# Side-chain replacements in a minibinder against glutamyl-tRNA(Gln) amidotransferase subunit E

The target was bacterial glutamyl-tRNA(Gln) amidotransferase subunit E, possibly a single domain of it.

Target sequence: MPSEEQLQAELQAAMKAGDKLKLLVLRDVITAIKNLKVEKMVSSLGEADIAQILRKEANKRAEAAEFARQANRQDLIEKNVREKEILESYLPQQLSVEELEAAIRQIAQEVGGYQIGPVMSKLRERFAGRFDGKLASELVKKLAAQG

Starting binder sequence: DDEEDEEEDDRAEREYWEIFLALYKKFRTSDDPERALYELADFVVRLAARLGRRSRRRFLRRVLRFLKGRLSDEAFRYFLEEFEALDEELRRAR

Here is the predicted structure of the unmutated complex.
């Protein structure tokens, strides 16, 4: 996970390289970090807060790309997809939806079913901090319904 | 004098406005204007939720002013009803 200092260094490198899209993305991230520091009344943010900011910024681009597709704005689809990729390059190694589903299926076999309590307990034990708990519980329910 | 809060999402706000205008153009040519207007409301609710408080307020005010000036009273009322319902649904899902 990059620190705020490392992200600022990445910003300077993007500026020097003339990488305009990356520059704009990192500037947005630095702004979000600054705002969260004010909100929390702290001088620095920990790794978890920075990961949260990066994930929120990536989610913004994913949703904007979806609506740009509905609007037939190929240029905005491509821009948002590339910005999302830049942001995701800084995220810790998170399980993909497919990987999370596979992990849930494997754990369900181990514990004898898709019971939310036991499955979620094993997920937290094995994959601490590498998945969204709400998404995981939704997937457990979905997979349970499928049998 | 809190310039910091005011500028946090300016780039995102401008892009969302551009996407909104493109979606509005599609609405104007849609074979199913009620569905298209619902989709426009859904877009506005979902993307506005991604903006900081001041940017969200600015974006929503701009959208509502734009639509009120261009939609019939009936269509604007329909948009507002769907927007409020979708906004409430999104808040409860959190």
């Amino acid at each position: 996970m990059p620190s705020e200092e490392q992200l600022q260094a990445e910003l300077q490198a993007a500026m020097k390289a003339g990488d305009k899209l990356k520059l704009l993305v990192l500037r947005d991230v630095i702004t979000a970090i600054k705002n969260l520091k004010v909100e929390k009344m702290v001088s620095s943010l920990g790794e978890a807060d920075i990961a949260q900011i990066l994930r929120k910024e990536a989610n913004k681009r994913a949703e904007a790309a979806e609506f740009a597709r509905q609007a037939n704005r190929q240029d905005l689809i491509e821009k948002n997809v590339r910005e999302k990729e830049i942001l995701e390059s800084y995220l810790p190694q998170q399980l993909s939806v497919e990987e999370l589903e596979a992990a849930i299926r494997q754990i369900a076999q181990e514990v004898g079913g898709y019971q939310i309590g036991p499955v979620m307990s094993k997920l937290r034990e094995r994959f601490a901090g590498r998945f969204d708990g709400k998404l995981a519980s939704e997937l457990v329910k979905k997979l349970a319904a499928q049998g | 004098d809190d310039e910091e809060d005011e500028e946090e999402d300016d780039r995102a706000e401008r892009e969302y406005w551009e996407i909104f205008l493109a979606l509005y153009k599609k609405f104007r040519t849609s074979d199913d204007p009620e569905r298209a207007l619902y989709e426009l409301a859904d877009f506005v609710v979902r993307l506005a939720a991604r903006l900081g408080r001041r940017s969200r307020r600015r974006f929503l005010r701009r959208v509502l002013r734009f639509l009120k000036g261009r939609l019939s009273d009936e269509a604007f009322r329909y948009f507002l009803e769907e927007f409020e319902a979708l906004d409430e649904e999104l808040r409860r899902a959190r």

All structures and binding effects described here were predicted, not measured.

## Trial 1: Gly22 and Lys46

With glycine in place of Ala22 and lysine in place of Arg46, the binder was predicted to bind about as strongly as the starting design, which remained the reference, or best design so far.

Gly22, in the binder's first helix, gave up alanine's packing against the target's Arg73. Lys46, in the second, still lay against the target's Phe67 but lost the salt bridge to Glu63. New packing elsewhere, including binder Phe43 against target Gln70, may have compensated.

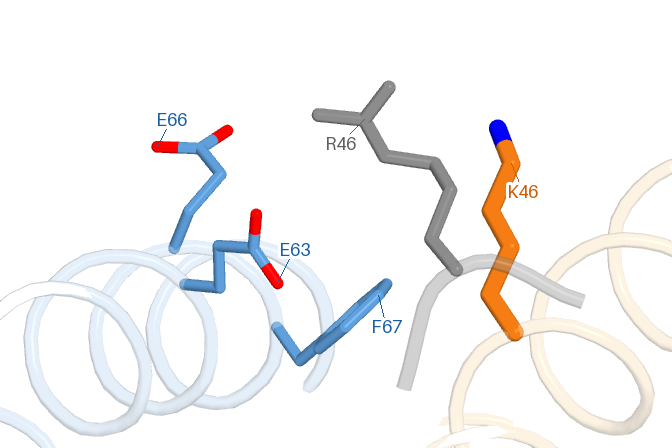
Lysine in place of Arg46 near target Glu63, Glu66 and Phe67, with the old side chain gray, the new one orange and target residues blue. These views use one predicted model apiece and draw its polar contacts as dashes; the discussion ignores those that don't recur across predictions.

## Trial 2: Asn5, Arg8 and Gly22

The variant with asparagine in place of Asp5, arginine in place of Glu8 and glycine in place of Ala22 had a higher estimated affinity and became the reference.

Early in the first helix, Asp5 and Glu8 had only grazed the target. Asn5 now hydrogen-bonded to the target's Asn35, and Arg8 packed against Asp28, a plausible fit of opposite charges despite nearby Lys60. Binder Arg11 lost its unfavorable proximity to target Arg61 and Lys79, along with a salt bridge to Glu83. Gly22 made little contact, and no replacement could be credited alone.

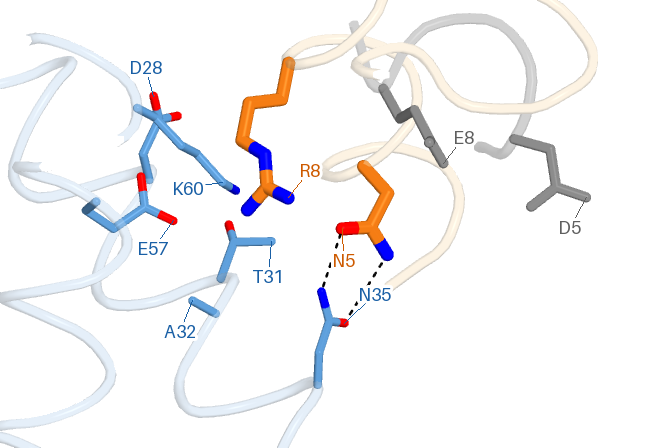
Arginine in place of Glu8 and asparagine in place of Asp5 near target Asp28, Asn35 and Lys60, with the old binder laid onto the new pose.

## Trial 3: Ala18, Tyr19 and Ser26

Alanine in place of Glu18, tyrosine in place of Ile19 and serine in place of Lys26 were expected to weaken the complex greatly.

Ala18 could not keep the salt bridge to the target's Arg73, and Ser26 traded lysine's hydrogen bonds with Gln70 for one with Asn72. Tyr19 spread beyond the target's Phe67 to Ala68, Ala71 and Leu76, and hydrogen-bonded to Asn80 and the Ala64 backbone. Binder Leu23, however, lost its packing, so the larger ring may have gained contacts at a neighbor's expense.

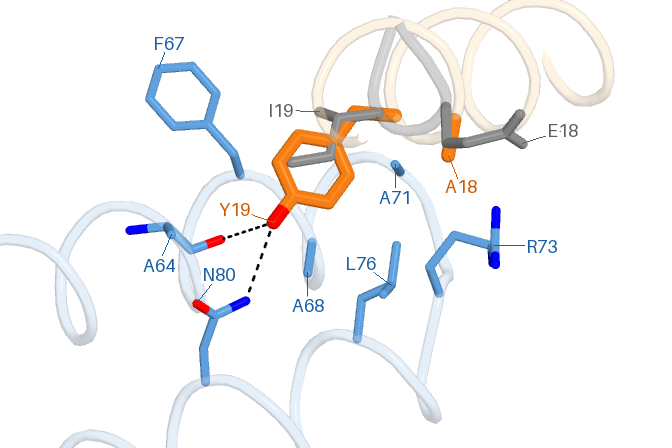
Tyrosine in place of Ile19 and alanine in place of Glu18 near target Phe67, Arg73, Leu76 and Asn80.

## Trial 4: Thr23 and Leu46

With threonine in place of Leu23 and leucine in place of Arg46, predicted affinity fell sharply.

Leu23 had rested against the target's Gln70 and Ala71, and Arg46 against Phe67. The variant could not be placed reliably on the target, so its contacts were unknown. Threonine's shorter reach and poorer fit in helices might have mattered, as might losing the long, charged side chain at position 46.

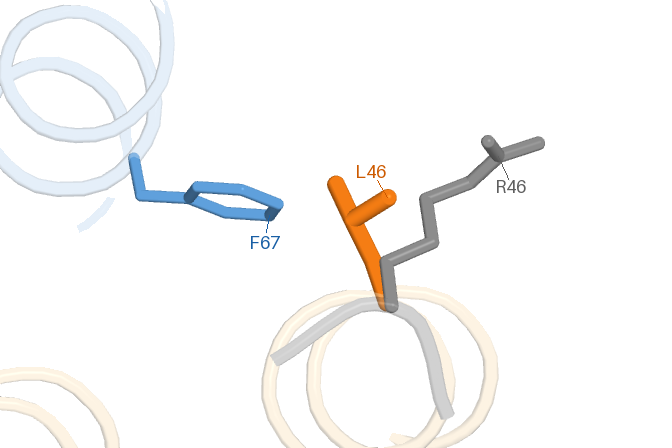
Leucine in place of Arg46 beside target Phe67, with the variant laid onto the earlier pose.

## Trial 5: Trp15 and Met46

For tryptophan in place of Glu15 and methionine in place of Arg46, computed affinity was far below that of the reference.

Glu15, in the first helix, had packed against the target's Leu76, formed a salt bridge with Lys79 and hydrogen-bonded to Asn80. A bulky, neutral indole seemed a poor substitute for that carboxylate, and Met46 also removed a charge. No dependable binding geometry emerged to distinguish the two effects.

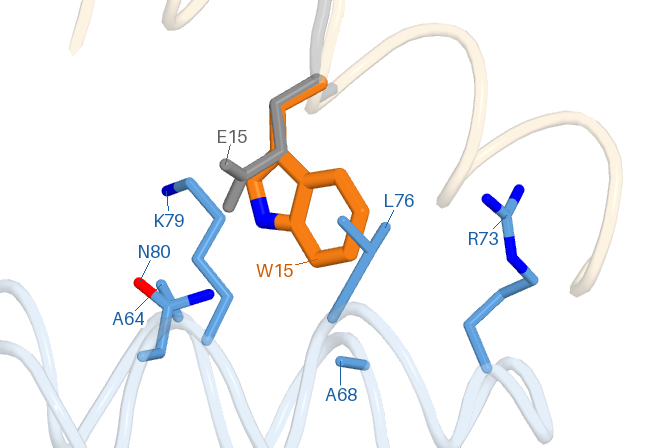
Tryptophan in place of Glu15 near target Leu76, Lys79 and Asn80, with the variant laid onto the earlier pose.

## Trial 6: Lys8 and Asp18

Against the reference, lysine in place of Arg8 and aspartate in place of Glu18 lowered predicted affinity.

Both replacements preserved charge. Lys8 still packed against the target's Asp28 and added a salt bridge to Glu57. Asp18, shorter than glutamate by a methylene group, lost the salt bridge to Arg73 in a target loop. Insufficient reach was a likely explanation, although binder Arg50 also lost its hydrogen bond to the target's Lys60 backbone.

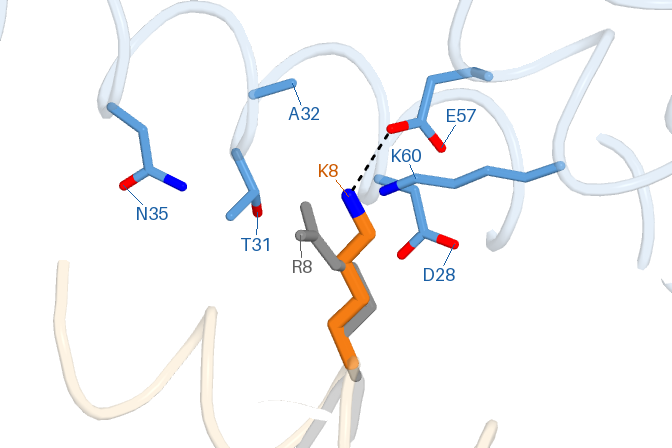
Lysine in place of Arg8 near target Asp28, Glu57 and Lys60.

## Trial 7: Trp19 and Gln23

Given tryptophan in place of Ile19 and glutamine in place of Leu23, the binder was predicted to bind much less strongly.

These positions, a helical turn apart, had covered the target's Phe67, Gln70 and Ala71 with aliphatic side chains. The variant's placement was uncertain, but extra bulk at one position and a polar amide at the other could each have disrupted this largely nonpolar contact.

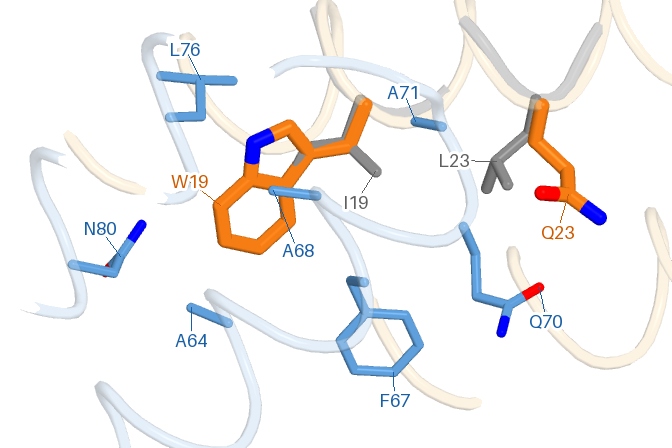
Tryptophan in place of Ile19 and glutamine in place of Leu23 near target Phe67, Gln70 and Ala71, with the variant laid onto the earlier pose.

## Trial 8: Ser15 and Tyr47

The variant with serine in place of Glu15 and tyrosine in place of Leu47 had a far lower estimated affinity than the reference.

Serine lacked the length and charge with which Glu15 had engaged the target's Lys79 and Asn80. In the second helix, tyrosine put a rigid ring where Leu47 had met the target's Phe67. Without a trustworthy model of the complex, either remained a possible cause.

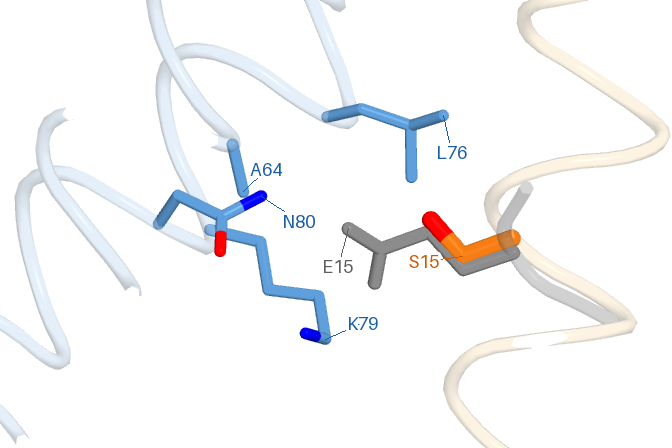
Serine in place of Glu15 near target Leu76, Lys79 and Asn80, with the variant laid onto the earlier pose.

## Trial 9: Asp18 and Ser26

Aspartate in place of Glu18 and serine in place of Lys26 were expected to weaken the complex substantially.

Asp18 again fell short of the target's Arg73, while Ser26 lost lysine's hydrogen bonds to Gln70. Binder Glu4 also lost its hydrogen bond to target Thr31. The larger decline than in trial 6, which shared Asp18, suggested that shortening Lys26 carried its own cost, though the variants also differed at position 8.

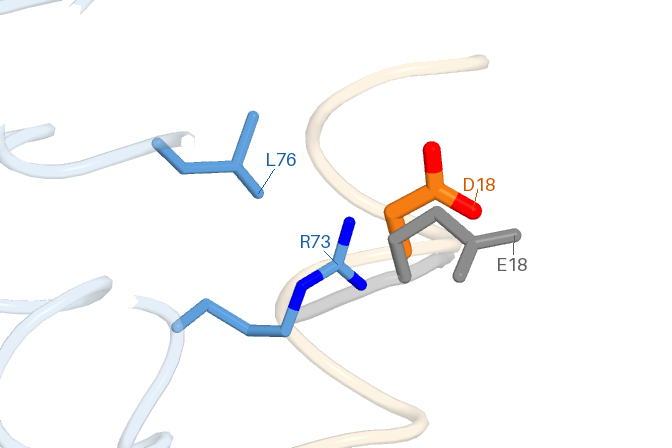
Aspartate in place of Glu18 near target Arg73 and Leu76.

## Trial 10: Trp19 and Trp47

With tryptophan in place of both Ile19 and Leu47, modelled affinity dropped steeply.

The original residues had packed against the target's Phe67 from separate binder helices. Aromatic rings can pack well together, but these indoles may have been too large for the space. Crowding remained a conjecture because no reliable arrangement of the complex was found.

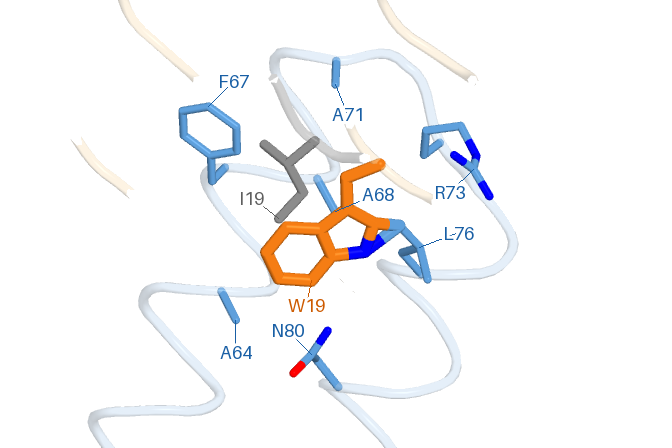
Tryptophan in place of Ile19 near target Phe67, Ala68 and Leu76.

## Trial 11: Tyr23 and Gln43

For tyrosine in place of Leu23 and glutamine in place of Phe43, predicted affinity was far below the reference level.

Tyr23 kept leucine's packing against the target's Gln70 and Ala71 and added a hydrogen bond to the Phe67 backbone. Gln43, in the second helix, lost phenylalanine's packing against Phe67 and only brushed Gln70. Losing that aromatic contact was the more apparent cost, though Tyr23 was not tested separately.

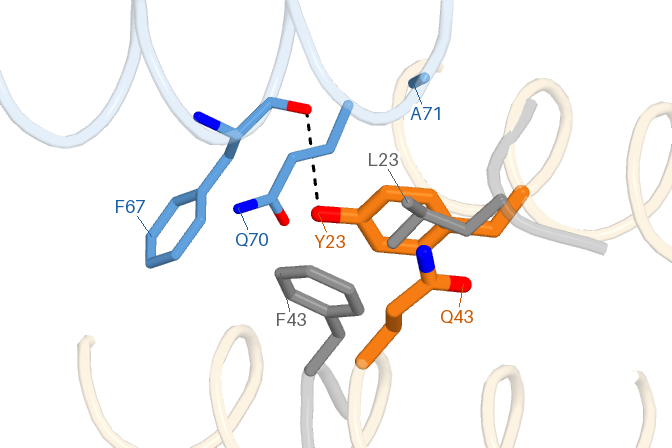
Tyrosine in place of Leu23 and glutamine in place of Phe43 near target Phe67, Gln70 and Ala71.

## Trial 12: Tyr4 and Arg15

Relative to the reference, tyrosine in place of Glu4 and arginine in place of Glu15 greatly lowered computed affinity.

Each glutamate had paired with a target lysine, Glu4 with Lys34 and Glu15 with Lys79. Tyrosine removed the first negative charge, and arginine reversed the second. Lost attraction and possible repulsion were reasonable explanations, but the variant's binding geometry was unresolved.

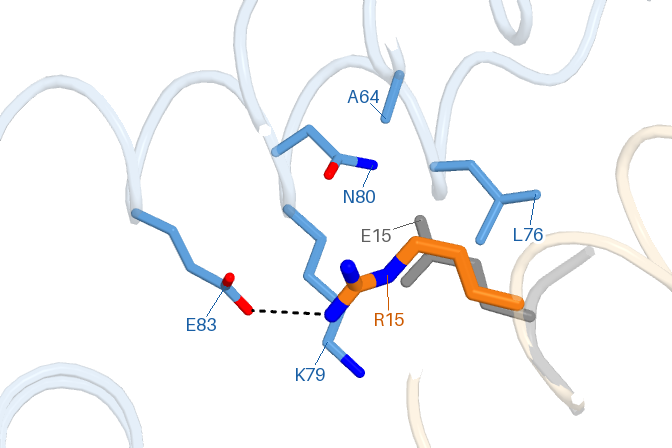
Arginine in place of Glu15 near target Lys79, Asn80 and Glu83.

## Trial 13: Leu5 and Thr15

With leucine in place of Asn5 and threonine in place of Glu15, the binder was predicted to bind much more weakly.

Leu5 exchanged the hydrogen bond to the target's Asn35 for packing against Thr31. Thr15 hydrogen-bonded to Lys79 but lost the salt bridge and the contacts with Leu76 and Asn80. Binder Arg11 again approached the target's positive Arg61 and Lys79, while regaining its bridge to Glu83. A small hydroxyl group apparently could not do all that glutamate had done, though Leu5 may have shared the cost.

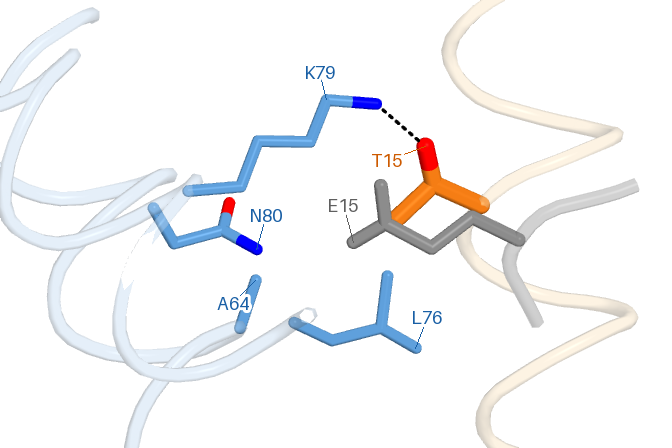
Threonine in place of Glu15 near target Leu76, Lys79 and Asn80.

## Trial 14: Gln5, Trp15 and Met19

The variant with glutamine in place of Asn5, tryptophan in place of Glu15 and methionine in place of Ile19 had a much lower estimated affinity.

Gln5 lengthened the amide that had met the target's Asn35, and Met19 kept a nonpolar side chain where isoleucine had met Phe67. Trp15 was the most drastic replacement and, as in trial 5, accompanied an uncertain placement. Little could therefore be concluded about the two milder ones.

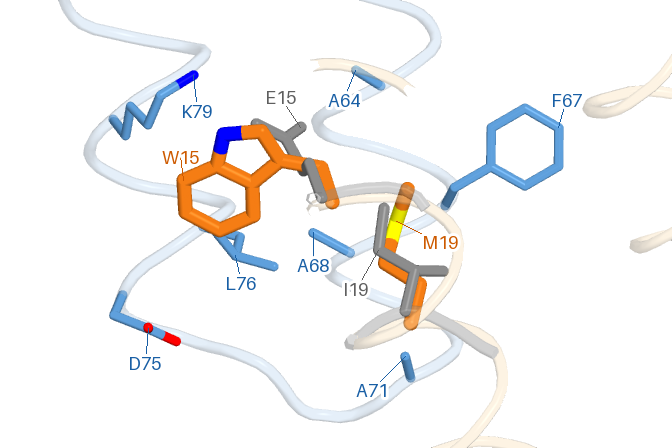
Methionine in place of Ile19 and tryptophan in place of Glu15 near target Phe67, Leu76 and Lys79, with the variant laid onto the earlier pose.

## Trial 15: Ile4, Pro22 and Ala50

Isoleucine in place of Glu4, proline in place of Gly22 and alanine in place of Arg50 were expected to weaken the complex severely.

Ile4 lost the salt bridge to the target's Lys34 and the hydrogen bond to Thr31. Ala50, in the second helix, lost arginine's salt bridge to Glu63 and hydrogen bond to the Lys60 backbone. Pro22 gained packing against the target's Ala71, but proline lacks a backbone amide hydrogen and may have strained the first helix.

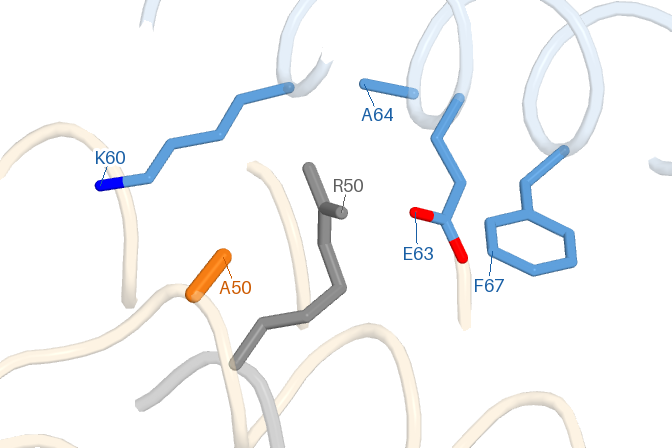
Alanine in place of Arg50 near target Lys60, Glu63 and Phe67.

## Trial 16: Tyr8, Phe22 and Tyr43

With tyrosine in place of Arg8, phenylalanine in place of Gly22 and tyrosine in place of Phe43, predicted affinity fell a long way.

Tyr8 removed the positive charge beside the target's Asp28. Phe22 introduced a ring where glycine had sat near Ala71, and Tyr43 added a hydroxyl to the ring that had met Phe67 and Gln70. Lost charge or crowding could have been responsible, but the modelled complex was too uncertain to tell.

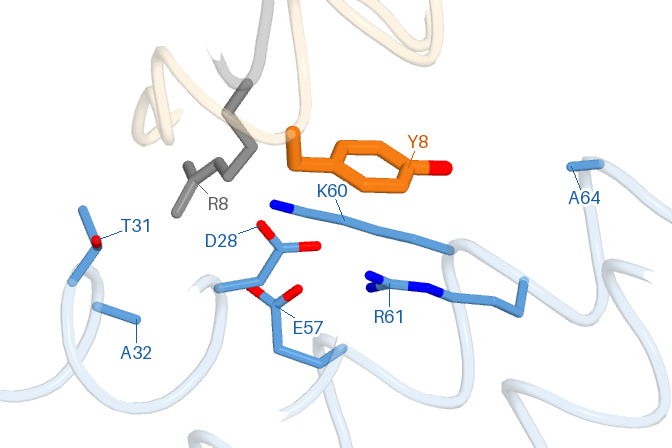
Tyrosine in place of Arg8 near target Asp28, Glu57 and Lys60.

## Trial 17: Asp4 and Met47

For aspartate in place of Glu4 and methionine in place of Leu47, computed affinity was higher, and this variant became the reference.

Asp4 kept the salt bridge to the target's Lys34 but lost the hydrogen bond to Thr31. Met47 packed against Phe67, as leucine had. Nearby, binder Arg46 regained its salt bridge to target Glu63, and Arg50 packed against Lys60, while binder Arg8 no longer lay close to that lysine. Binder Lys26 and Phe43 each gave up a contact with target Gln70. Flexible methionine may have let the second helix settle more favorably, but its contribution was not isolated.

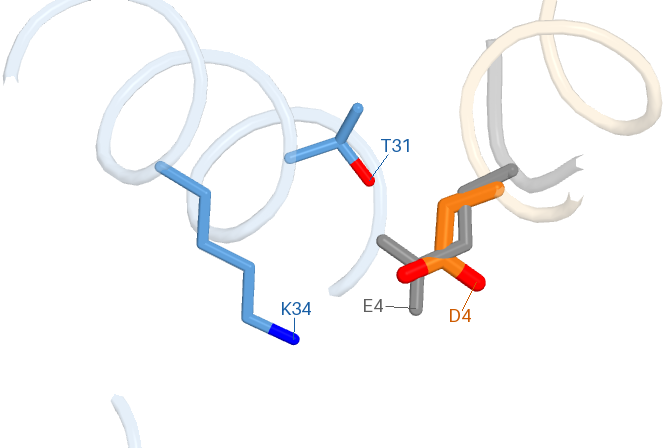
Aspartate in place of Glu4 near target Thr31 and Lys34.

## Trial 18: Glu35, Tyr43 and Gly77

Against the new reference, glutamate in place of Arg35, tyrosine in place of Phe43 and glycine in place of Arg77 lowered predicted affinity.

Binder positions 35 and 77, in the second and fourth helices, made no lasting target contact before or after. Tyr43 kept the packing against the target's Phe67 and extended it to Gln70. Elsewhere, binder Asp4 lost its bridge to target Lys34, and Arg50 lost its contacts with Lys60. Contacts at the replaced positions did not explain the decline; altered overall charge or helix destabilization by glycine might have contributed.

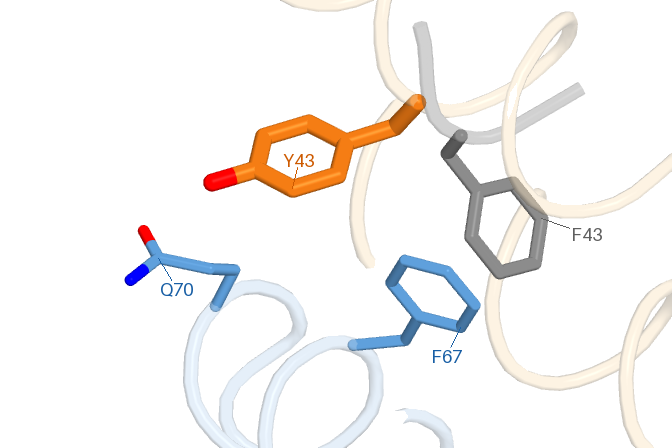
Tyrosine in place of Phe43 near target Phe67 and Gln70.

## The final design

The best design came from trial 17 and carried Asp4, Asn5, Arg8, Gly22 and Met47. Its interface was modelled with confidence, and it was predicted to bind far more strongly than the starting binder.

Final binder sequence: DDEDNEERDDRAEREYWEIFLGLYKKFRTSDDPERALYELADFVVRMAARLGRRSRRRFLRRVLRFLKGRLSDEAFRYFLEEFEALDEELRRAR

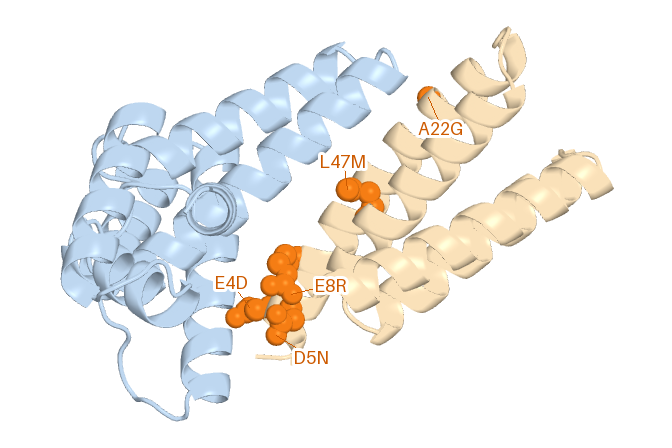
The final complex, with the target pale blue, the binder pale orange and side chains that differ from the start as orange spheres.

## What the predictions favored

Because replacements always came in groups, these preferences were inferences. The predictions favored a nonpolar core, with binder Ile19, Phe43 and Met47 around the target's Phe67, and binder Leu23 against Gln70 and Ala71.

Around that core, they favored complementary charges with sufficient reach. Binder Glu15 engaged target Lys79 and Asn80, Glu18 reached Arg73, and Arg46 and Arg50 paired with Glu63. Early in the first helix, binder Asp4 met target Lys34, Asn5 met Asn35, Glu7 met Arg27, and Arg8 and Arg11 met Asp28. Glycine was tolerated at binder position 22, and lysine fared better than serine at 26, although it made no steady contact in the final model.

The predictions disfavored variants that replaced Glu15, shortened Glu18, stripped the charge from binder positions 4, 46 or 50, made 23 or 43 more polar, or put large aromatic rings at 19 or 47.